# Side-chain substitutions in an Fv designed against a DUF2218 protein

The starting design is an antibody Fv modelled against a largely helical face of a DUF2218 domain-containing protein from Terasakiella pusilla. Every structure here is computed, and every statement about binding comes from a prediction of the interface rather than a measurement.

Target sequence: MIGCHAIVKTEQASKYLQQLCKHFSHKIEVEYTPTAGLIKFPPAFCELKATPDSLTFYFETESTENQKVYQDVLESHLVRFAHKETLSFVWKEGAV

Starting Fv: VH: EVQLVESGGVVVQPGGSLRLSCAASGFTFSEYNMSWVRQAPGKGLEWVSLIRSKGNKTYYADSVKGRFTISRDNSKNSLYLQMSSLRAEDTALYYCASWFWNFDPPPESYSVVWGKGTTVTVSS VL: DIQMTQSPSSLSASVGDRVTITCQASQVIDLDLNWYQQKPGKAPKLLIYDVISLQTGVPSRFSGSGSGTDFTFTISSLQPEDIATYYCQQDDEKGWTFGPGTKVDIK

Modelled complex:
Amino acid sequence: MIGCHAIVKTEQASKYLQQLCKHFSHKIEVEYTPTAGLIKFPPAFCELKATPDSLTFYFETESTENQKVYQDVLESHLVRFAHKETLSFVWKEGAV
Amino acid sequence: EVQLVESGGVVVQPGGSLRLSCAASGFTFSEYNMSWVRQAPGKGLEWVSLIRSKGNKTYYADSVKGRFTISRDNSKNSLYLQMSSLRAEDTALYYCASWFWNFDPPPESYSVVWGKGTTVTVSS
Amino acid sequence: DIQMTQSPSSLSASVGDRVTITCQASQVIDLDLNWYQQKPGKAPKLLIYDVISLQTGVPSRFSGSGSGTDFTFTISSLQPEDIATYYCQQDDEKGWTFGPGTKVDIK
Repeated sequence: MIGCHAIVKTEQASKYLQQLCKHFSHKIEVEYTPTAGLIKFPPAFCELKATPDSLTFYFETESTENQKVYQDVLESHLVRFAHKETLSFVWKEGAV
Repeated sequence: EVQLVESGGVVVQPGGSLRLSCAASGFTFSEYNMSWVRQAPGKGLEWVSLIRSKGNKTYYADSVKGRFTISRDNSKNSLYLQMSSLRAEDTALYYCASWFWNFDPPPESYSVVWGKGTTVTVSS
Repeated sequence: DIQMTQSPSSLSASVGDRVTITCQASQVIDLDLNWYQQKPGKAPKLLIYDVISLQTGVPSRFSGSGSGTDFTFTISSLQPEDIATYYCQQDDEKGWTFGPGTKVDIK
């Protein structure tokens, strides 16, 4: 399994975390609170953490090819929730 | 290949009981929520019940609450619907269905996997 | 429980026509609104998920739009193979809800 992460600056981090987790929970295994989440995308998973000014993502995936797919999934969903702001994603290898 | 196969549909009298089964293959069944959906002859789709991936939470349409019980056995990749107090309006083709997260081909998409259905007829 | 309505209940149109189907929810829906196609004797097929996203392999003549409680499904140029019944559907923590369906035929 190979890790990657992004830290997204936003004052709406908890709102977006809960929107993402709720959406996926209708379909697959998800656990979340207002400030922490875990989405299982078999065989990968995504951890989420919200602070007052940032939303952090950590993906653990099978391969580097699959990282881009998961990153695109996350970005596309989050952009639709964040209709009043432009979010910046910079993905880095490894844990935060 | 991803596949769902329903079984157990028969003709049954009003007030009777029946258990439907759904066998899953080709995906990690234990990670996905499962639904039963039914369709009466010539009518639209009606969601019946959902069970979460771990089997710890279940939900029912108002029309079946108290009469139907959804369950799953993740060790056997199997989903069940125990029906009791059957009524004429329960006559339908019963599907099992699941979202499936599809990464091939990119870009990713959700898929919904459906079985072919099993027919339940409630008739005196 | 969320209730879903669809309009029209049926329609007949010519090949090449633009077809529009509307769906209304009794409560505000975030992203969890999907569109299915069902042909006689077949299981439903997902066309559009999360309001606007085309399922892999679905022709670009199909599209979705909307927000809140009001959603629209459009076929930009109706083809003979599009004869089917179309359903909107939402999913949430309590399960699924389907609209009543719209039957589409060719004149």

Binder residues carry H: for the heavy chain or L: for the light chain, and residues without a prefix belong to the target. Numbering runs sequentially along each chain.

Target Lys27 sits in the middle of the site. L:Asp32 and L:Asp91 form salt bridges with it, H:Trp99 and H:Tyr110 lie against it, and H:Asn33 hydrogen bonds to the backbone from Ser25 to Lys27. On one side, CDR-H3 reaches Phe41, Val69 and Val73, while the other heavy-chain loops gather around Glu29. On the other, the light chain meets His23, His77, Arg80 and Phe81.

Each mutant is built on and compared with the baseline, meaning the best design so far.

## 1. H:Trp101Tyr/L:Asp91Glu

Predicted affinity is about the same, so the starting design remains the baseline. In CDR-H3, the smaller ring at H:101 keeps Phe41 but trades Val73 for Phe24 and Ile28. In CDR-L3, glutamate preserves the salt bridge to Lys27 and gives up a backbone hydrogen bond to His26. H:Glu108 also leaves Val69. Both substitutions conserve the side chain's character, and the gains and losses may simply cancel.

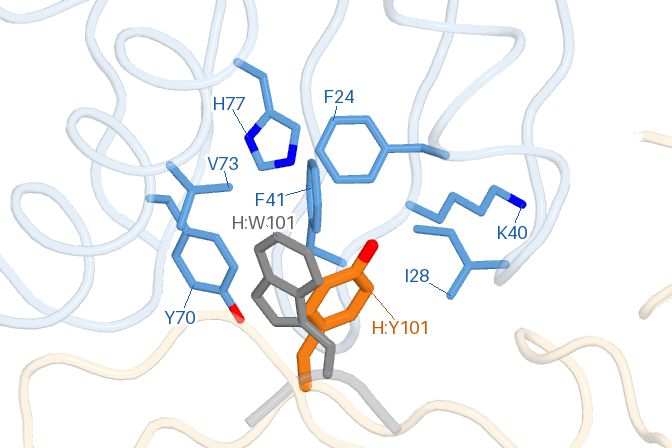
H:Trp101Tyr, with the old side chain in gray, the new one in orange and target residues including Phe24, Ile28, Phe41 and Val73 in blue. The close-ups each come from a single predicted structure, whose polar contacts are dashed; the text goes by what most predictions agree on, which may be fewer bonds.

## 2. H:Arg52Asn

This mutant is predicted to bind about as well as the baseline and is not kept. The CDR-H2 arginine only grazes Ser25 and Val30, and asparagine makes no lasting contact. Nearby, H:Lys54 stops resting against Glu29. In this pose the arginine appears to contribute little.

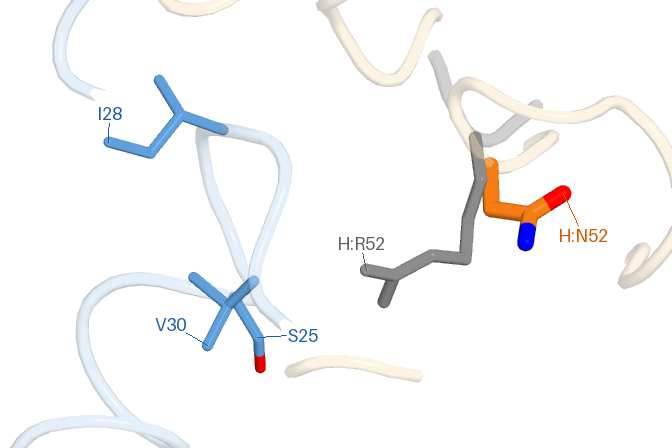
H:Arg52Asn beside target Ser25, Ile28 and Val30.

## 3. L:Leu31Lys/L:Asp92Ser

The pair is expected to reduce affinity and is dropped. L:Leu31 in CDR-L1 normally sits against Arg80 and Phe81, whereas L:Asp92 in CDR-L3 just brushes His26. The mutant cannot be placed reliably, so its contacts are unknown. Replacing a hydrophobic group with a positive charge beside Arg80 is a plausible cost, but removing the aspartate could also matter.

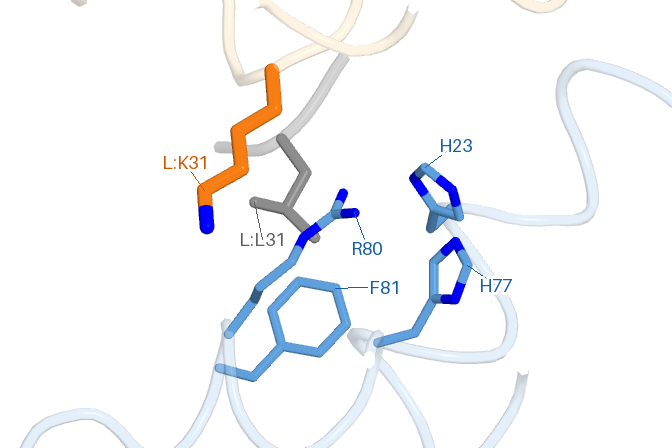
L:Leu31Lys with target His23, His77, Arg80 and Phe81.

## 4. H:Trp101Tyr/H:Glu108Tyr

There is little change in predicted affinity, and the baseline stands. H:Tyr101 contacts Phe24, Lys27, Ile28 and Phe41, but lacks the tryptophan's reach to Val73. Further along CDR-H3, H:Tyr108 covers Val73 as well as Val69, which the glutamate already touched. One reading is that Val73 merely passes from one aromatic ring to another.

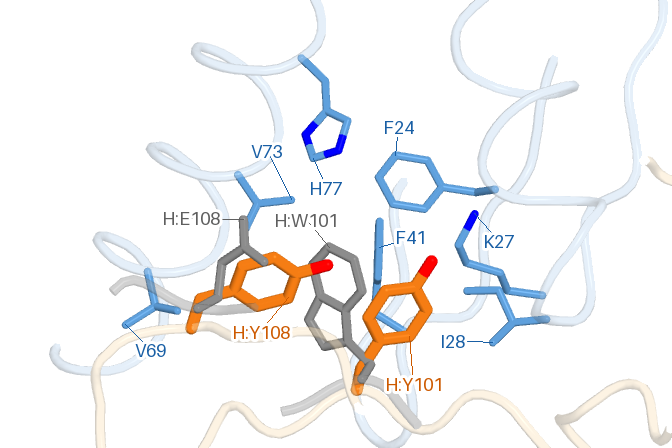
H:Trp101Tyr/H:Glu108Tyr among target residues including Phe24, Ile28, Phe41, Val69 and Val73.

## 5. H:Glu108Tyr/L:Asp91Glu

This combination is predicted to bind better and becomes the baseline. H:Tyr108 again spans Val69 and Val73, a nonpolar patch that should suit a ring better than a carboxylate. L:Glu91 holds the Lys27 salt bridge without the backbone bond to His26. The retained H:Trp101 picks up Ile28, while H:Glu31 loses its backbone bond to Glu29 and H:Tyr110 leaves Phe24.

Each substitution made no clear difference when paired with H:Trp101Tyr. Context seems to matter, and neither can take the credit alone.

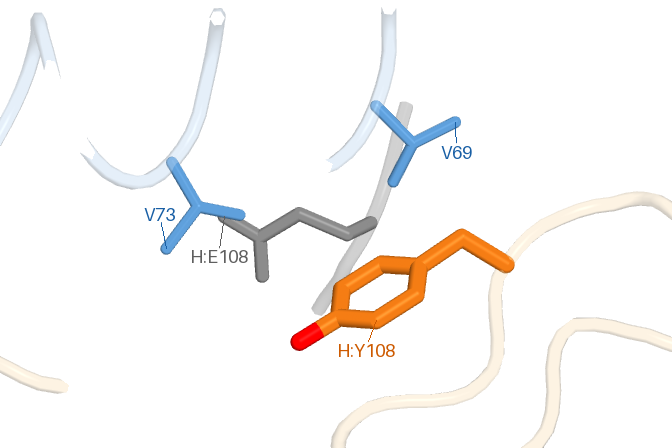
H:Glu108Tyr at target Val69 and Val73, with the old binder laid onto the new pose.

## 6. L:Asp32Ile

Predicted affinity is far lower, and the aspartate stays. In the baseline, this CDR-L1 residue hydrogen bonds to His23 and His26 and pairs with the charge of Lys27. No dependable pose emerges for the mutant, but an isoleucine side chain can supply none of those polar interactions, which probably explains the loss.

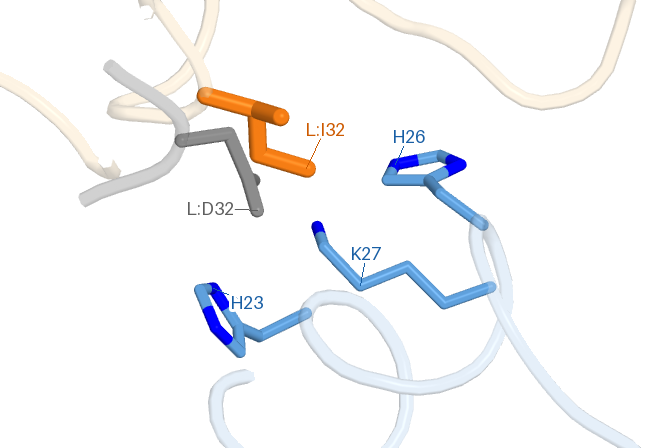
L:Asp32Ile with target His23, His26 and Lys27.

## 7. L:Asp32Trp

Tryptophan here is predicted to bind more weakly than the baseline and is also rejected. It lies against Lys22, His23 and His26 and keeps a hydrogen bond to His23, but the His26 hydrogen bond and the Lys27 salt bridge are gone. The broad ring and remaining bond may explain why it costs less than isoleucine. Both results suggest that the negative charge is hard to replace.

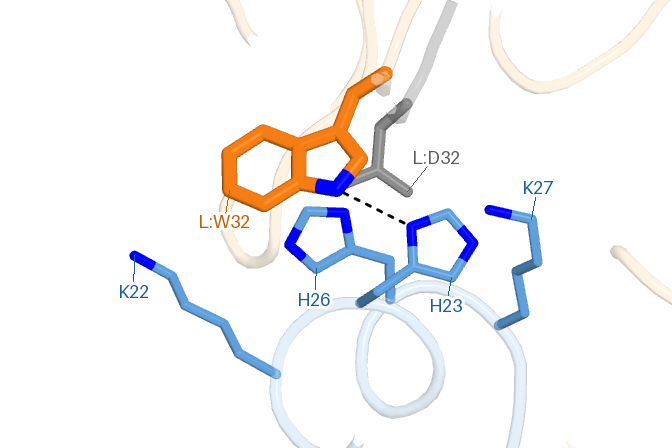
L:Asp32Trp with target Lys22, His23, His26 and Lys27.

## 8. H:Asn33Glu/L:Val51Trp

This mutant is predicted to bind much worse and is discarded. H:Asn33 in CDR-H1 bonds to the backbone of Ser25, His26 and Lys27, while L:Val51 in CDR-L2 has no stable target contact. Unlike an amide, a carboxylate cannot donate hydrogen bonds to backbone carbonyls, and a bulky tryptophan might distort its own loop. With no trustworthy pose for the mutant, both explanations remain open.

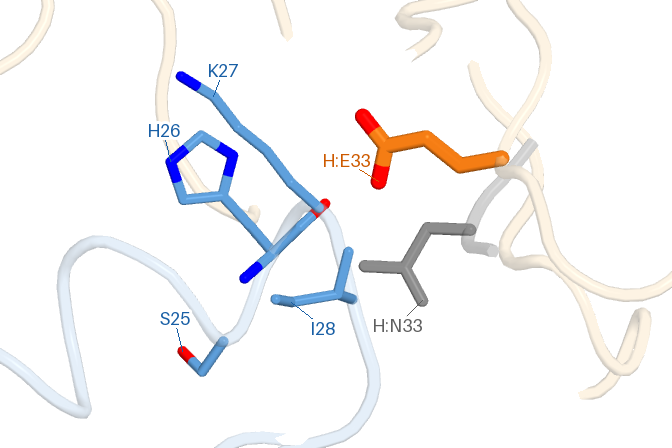
H:Asn33Glu along target Ser25, His26, Lys27 and Ile28.

## 9. H:Glu31Leu/L:Glu91Arg

These substitutions are expected to reduce affinity sharply, so neither is carried forward. In the baseline, H:Glu31 in CDR-H1 touches Pro42 and L:Glu91 pairs with Lys27. The mutant's placement is uncertain. Charge reversal next to the lysine is the natural suspect, especially as both aspartate and glutamate are tolerated there, but the leucine's effect cannot be separated out.

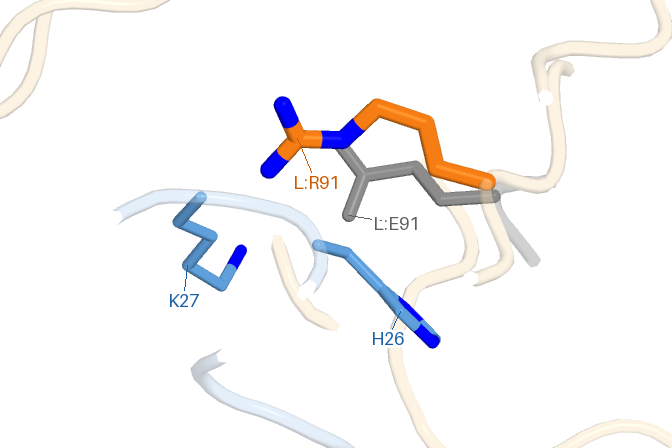
L:Glu91Arg near target His26 and Lys27.

## 10. L:Leu31Met

Predicted binding is essentially unchanged, and leucine is retained. Methionine rests on His77, Arg80 and Phe81 just as leucine does. This edge of the site appears to accept either medium-sized hydrophobic side chain, branched or not.

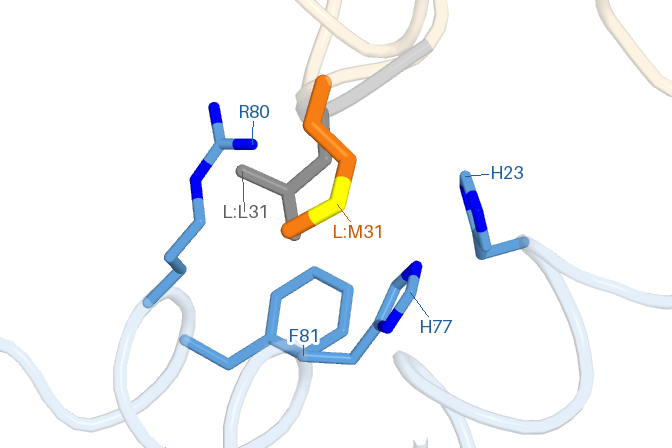
L:Leu31Met with target His23, His77, Arg80 and Phe81.

## 11. H:Phe100Ser

The mutant is predicted to bind more tightly and takes over as the baseline. Neither side chain at this CDR-H3 position makes a persistent target contact, yet the pose shifts. H:Phe103 comes onto Lys27, Ile28 and Phe41. In exchange, H:Glu31 leaves Pro42, and the hydrogen bonds from H:Asn33 to the His26 backbone and from H:Ser53 to Glu29 disappear.

The benefit looks indirect: removing a large ring may let the loop present a different one to the target's hydrophobic surface.

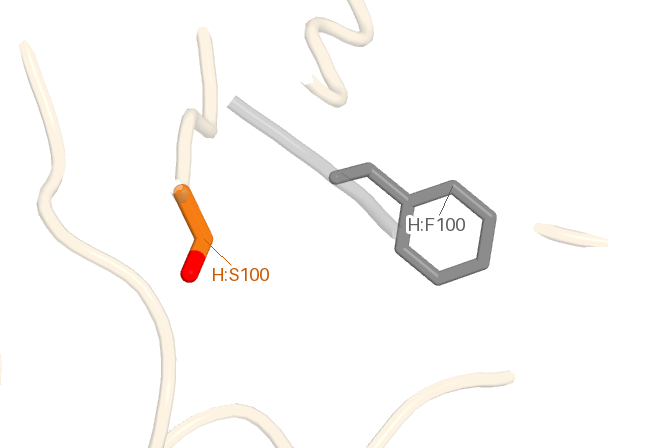
H:Phe100Ser with the old binder laid onto the new pose and no target residue close enough to draw.

## 12. H:Pro105Asp/L:Glu93Lys

Predicted affinity is lower, leaving the baseline as it is. H:105 in CDR-H3 has no steady hold on the target before or after, and L:93 in CDR-L3 loses only a glancing contact with His26, so direct contacts explain little.

The neighbours do rearrange. H:Pro106 leaves Asn66 and Tyr70, H:Pro107 swaps Val73 for Asn66, H:Phe103 gains a backbone hydrogen bond to Tyr70, and H:Tyr108 reaches Phe41. H:Pro105 may help shape the loop, though the charge reversal could contribute too.

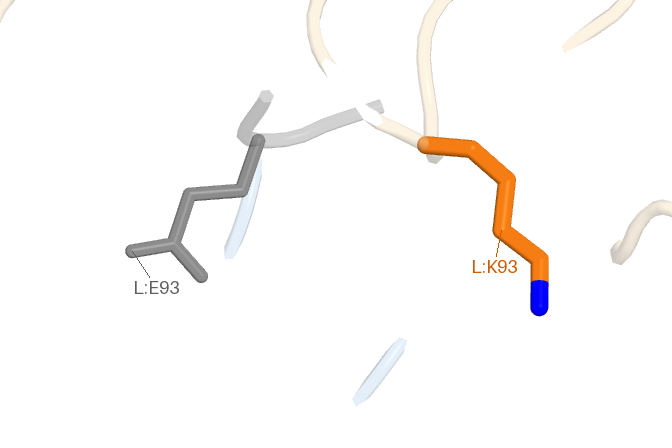
L:Glu93Lys with the old binder superimposed on the new pose and no target residue within drawing distance.

## 13. H:Trp101Tyr/H:Asn102Asp

This pair is expected to enhance affinity, and both substitutions enter the baseline. In the shifted pose H:Trp101 contacts only Lys27, whereas tyrosine also fits against Phe24 and Ile28. H:102 makes no consistent contact in either form. H:Asn33 and H:Arg52 gain hydrogen bonds to the backbone of Lys27 and Ser25 respectively, and H:Trp99 settles on Lys27. Meanwhile, H:Phe103 leaves that lysine and H:Tyr108 loses a hydrogen bond to His77.

H:Trp101Tyr brought no net gain in mutants 1 and 4. The smaller ring may suit the rearranged loop, or the aspartate may help indirectly.

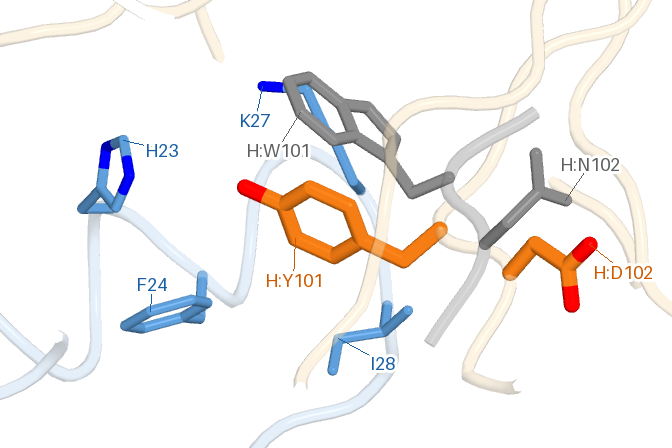
H:Trp101Tyr/H:Asn102Asp with target His23, Phe24, Lys27 and Ile28.

## 14. H:Pro106Leu/H:Tyr110Phe

The mutant is predicted to bind far more weakly and is set aside. H:Pro106 sits against Asn66 and Tyr70, and leucine keeps neither contact. H:Phe110 retains Lys27 and adds Phe24, but the pose moves. H:Tyr101 comes off Phe24 and Lys27, and H:Asn33 loses its bond to the Lys27 backbone. H:Thr28 meets Pro42, while H:Glu31 regains its backbone bond to Glu29 at the price of bringing like charges together. Losing proline's rigidity could drive this, although the missing tyrosine hydroxyl may also matter.

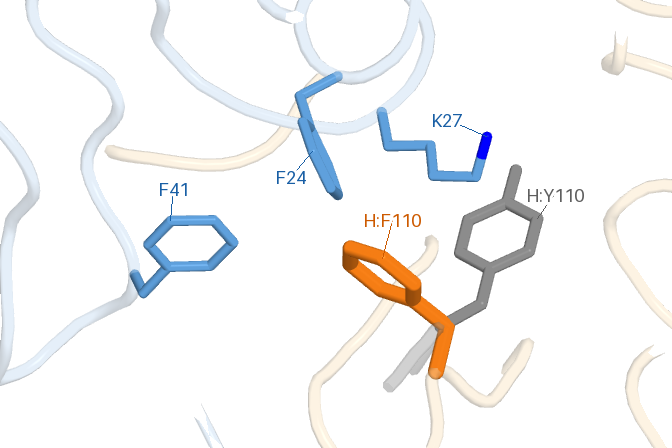
H:Tyr110Phe with target Phe24, Lys27 and Phe41, the old binder overlaid on the new pose.

## 15. H:Pro106Gly/L:Glu93Asp

Predicted affinity is much lower, and the baseline holds. Glycine loses Asn66 and only skims Tyr70, which H:Pro107 also leaves. L:Asp93 rests on His26, and new hydrogen bonds link H:Arg52 to the Ile28 backbone and H:Tyr101 to His23, evidently without compensating. Both mutants that replace H:Pro106 fare badly, which points to its ring and restricted backbone, though neither tests it alone.

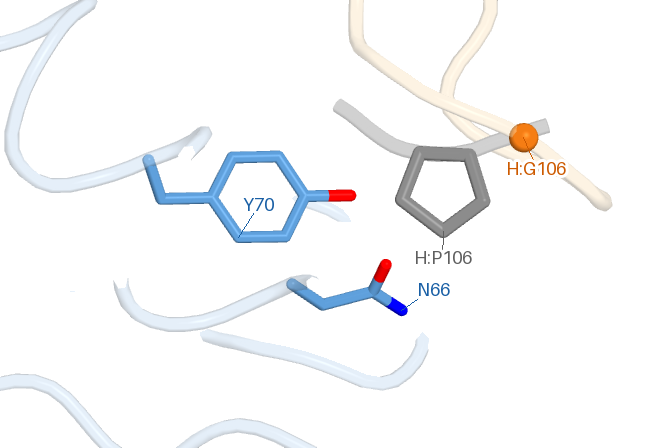
H:Pro106Gly beside target Asn66 and Tyr70.

## 16. H:Tyr108Gln

This substitution is predicted to make binding far worse, so tyrosine stays. Its ring now lies against Phe24, Phe41 and Val73, while glutamine finds no stable partner. H:Phe103 exchanges Pro42 for Tyr70, H:Pro107 loses Tyr70, and H:Arg52 and H:Tyr101 gain the same hydrogen bonds as in mutant 15. As a single change, this is good evidence that the patch favors a large aromatic group over a flexible polar one.

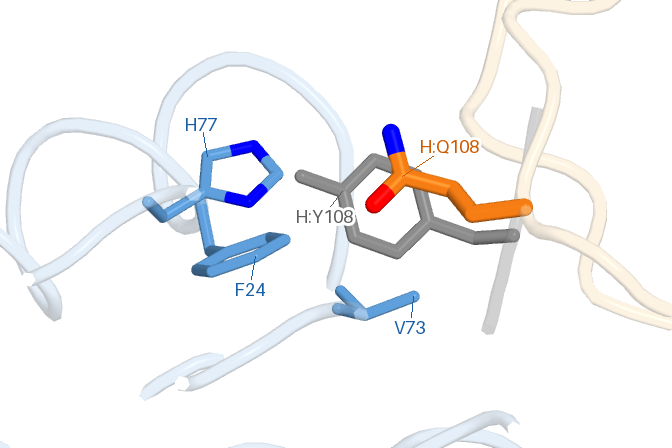
H:Tyr108Gln with target Phe24, Val73 and His77, the old binder laid onto the new pose.

## The best design and what the predictions favor

Mutant 13 is the best overall and is predicted to bind far better than the starting design, with a confidently modelled interface. It carries H:Phe100Ser/H:Trp101Tyr/H:Asn102Asp/H:Glu108Tyr/L:Asp91Glu.

Final Fv: VH: EVQLVESGGVVVQPGGSLRLSCAASGFTFSEYNMSWVRQAPGKGLEWVSLIRSKGNKTYYADSVKGRFTISRDNSKNSLYLQMSSLRAEDTALYYCASWSYDFDPPPYSYSVVWGKGTTVTVSS VL: DIQMTQSPSSLSASVGDRVTITCQASQVIDLDLNWYQQKPGKAPKLLIYDVISLQTGVPSRFSGSGSGTDFTFTISSLQPEDIATYYCQQEDEKGWTFGPGTKVDIK

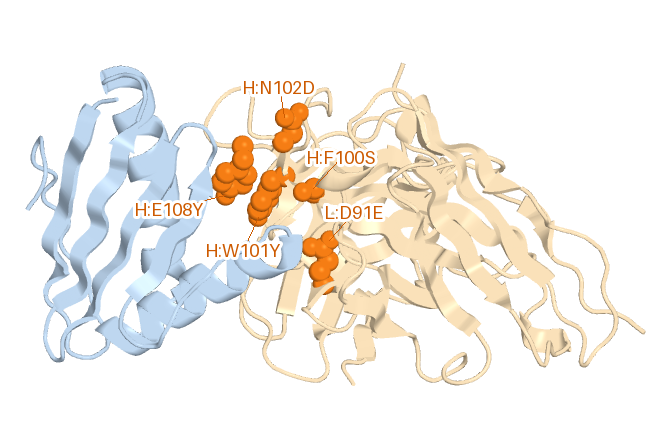
The whole final complex, with the target in pale blue, the binder in pale orange and side chains that differ from the start as orange spheres.

The predictions favor surrounding target Lys27 with acids and aromatic rings. L:Asp32, L:Asp50 and L:Glu91 meet its charge, while H:Trp99, H:Tyr101 and H:Tyr110 lie against it. Hydrogen-bond donors at H:Asn33 and H:Arg52 engage the backbone of the same stretch.

The neighbouring nonpolar surface of Phe24, Ile28, Phe41 and Val73 is best served by aromatics at H:101, H:103 and H:108, with serine preferred to phenylalanine at H:100. H:Pro106 and H:Pro107 fit against the helix running from Asn66 to Val73, and either leucine or methionine at L:31 covers Arg80 and Phe81.

The clearest things to avoid are a hydrophobic replacement for L:Asp32 and loss of the ring at H:108. Paired substitutions also argue, less directly, against a positive charge at L:31 or L:91, an acid at H:33, and removing the prolines at H:105 and H:106.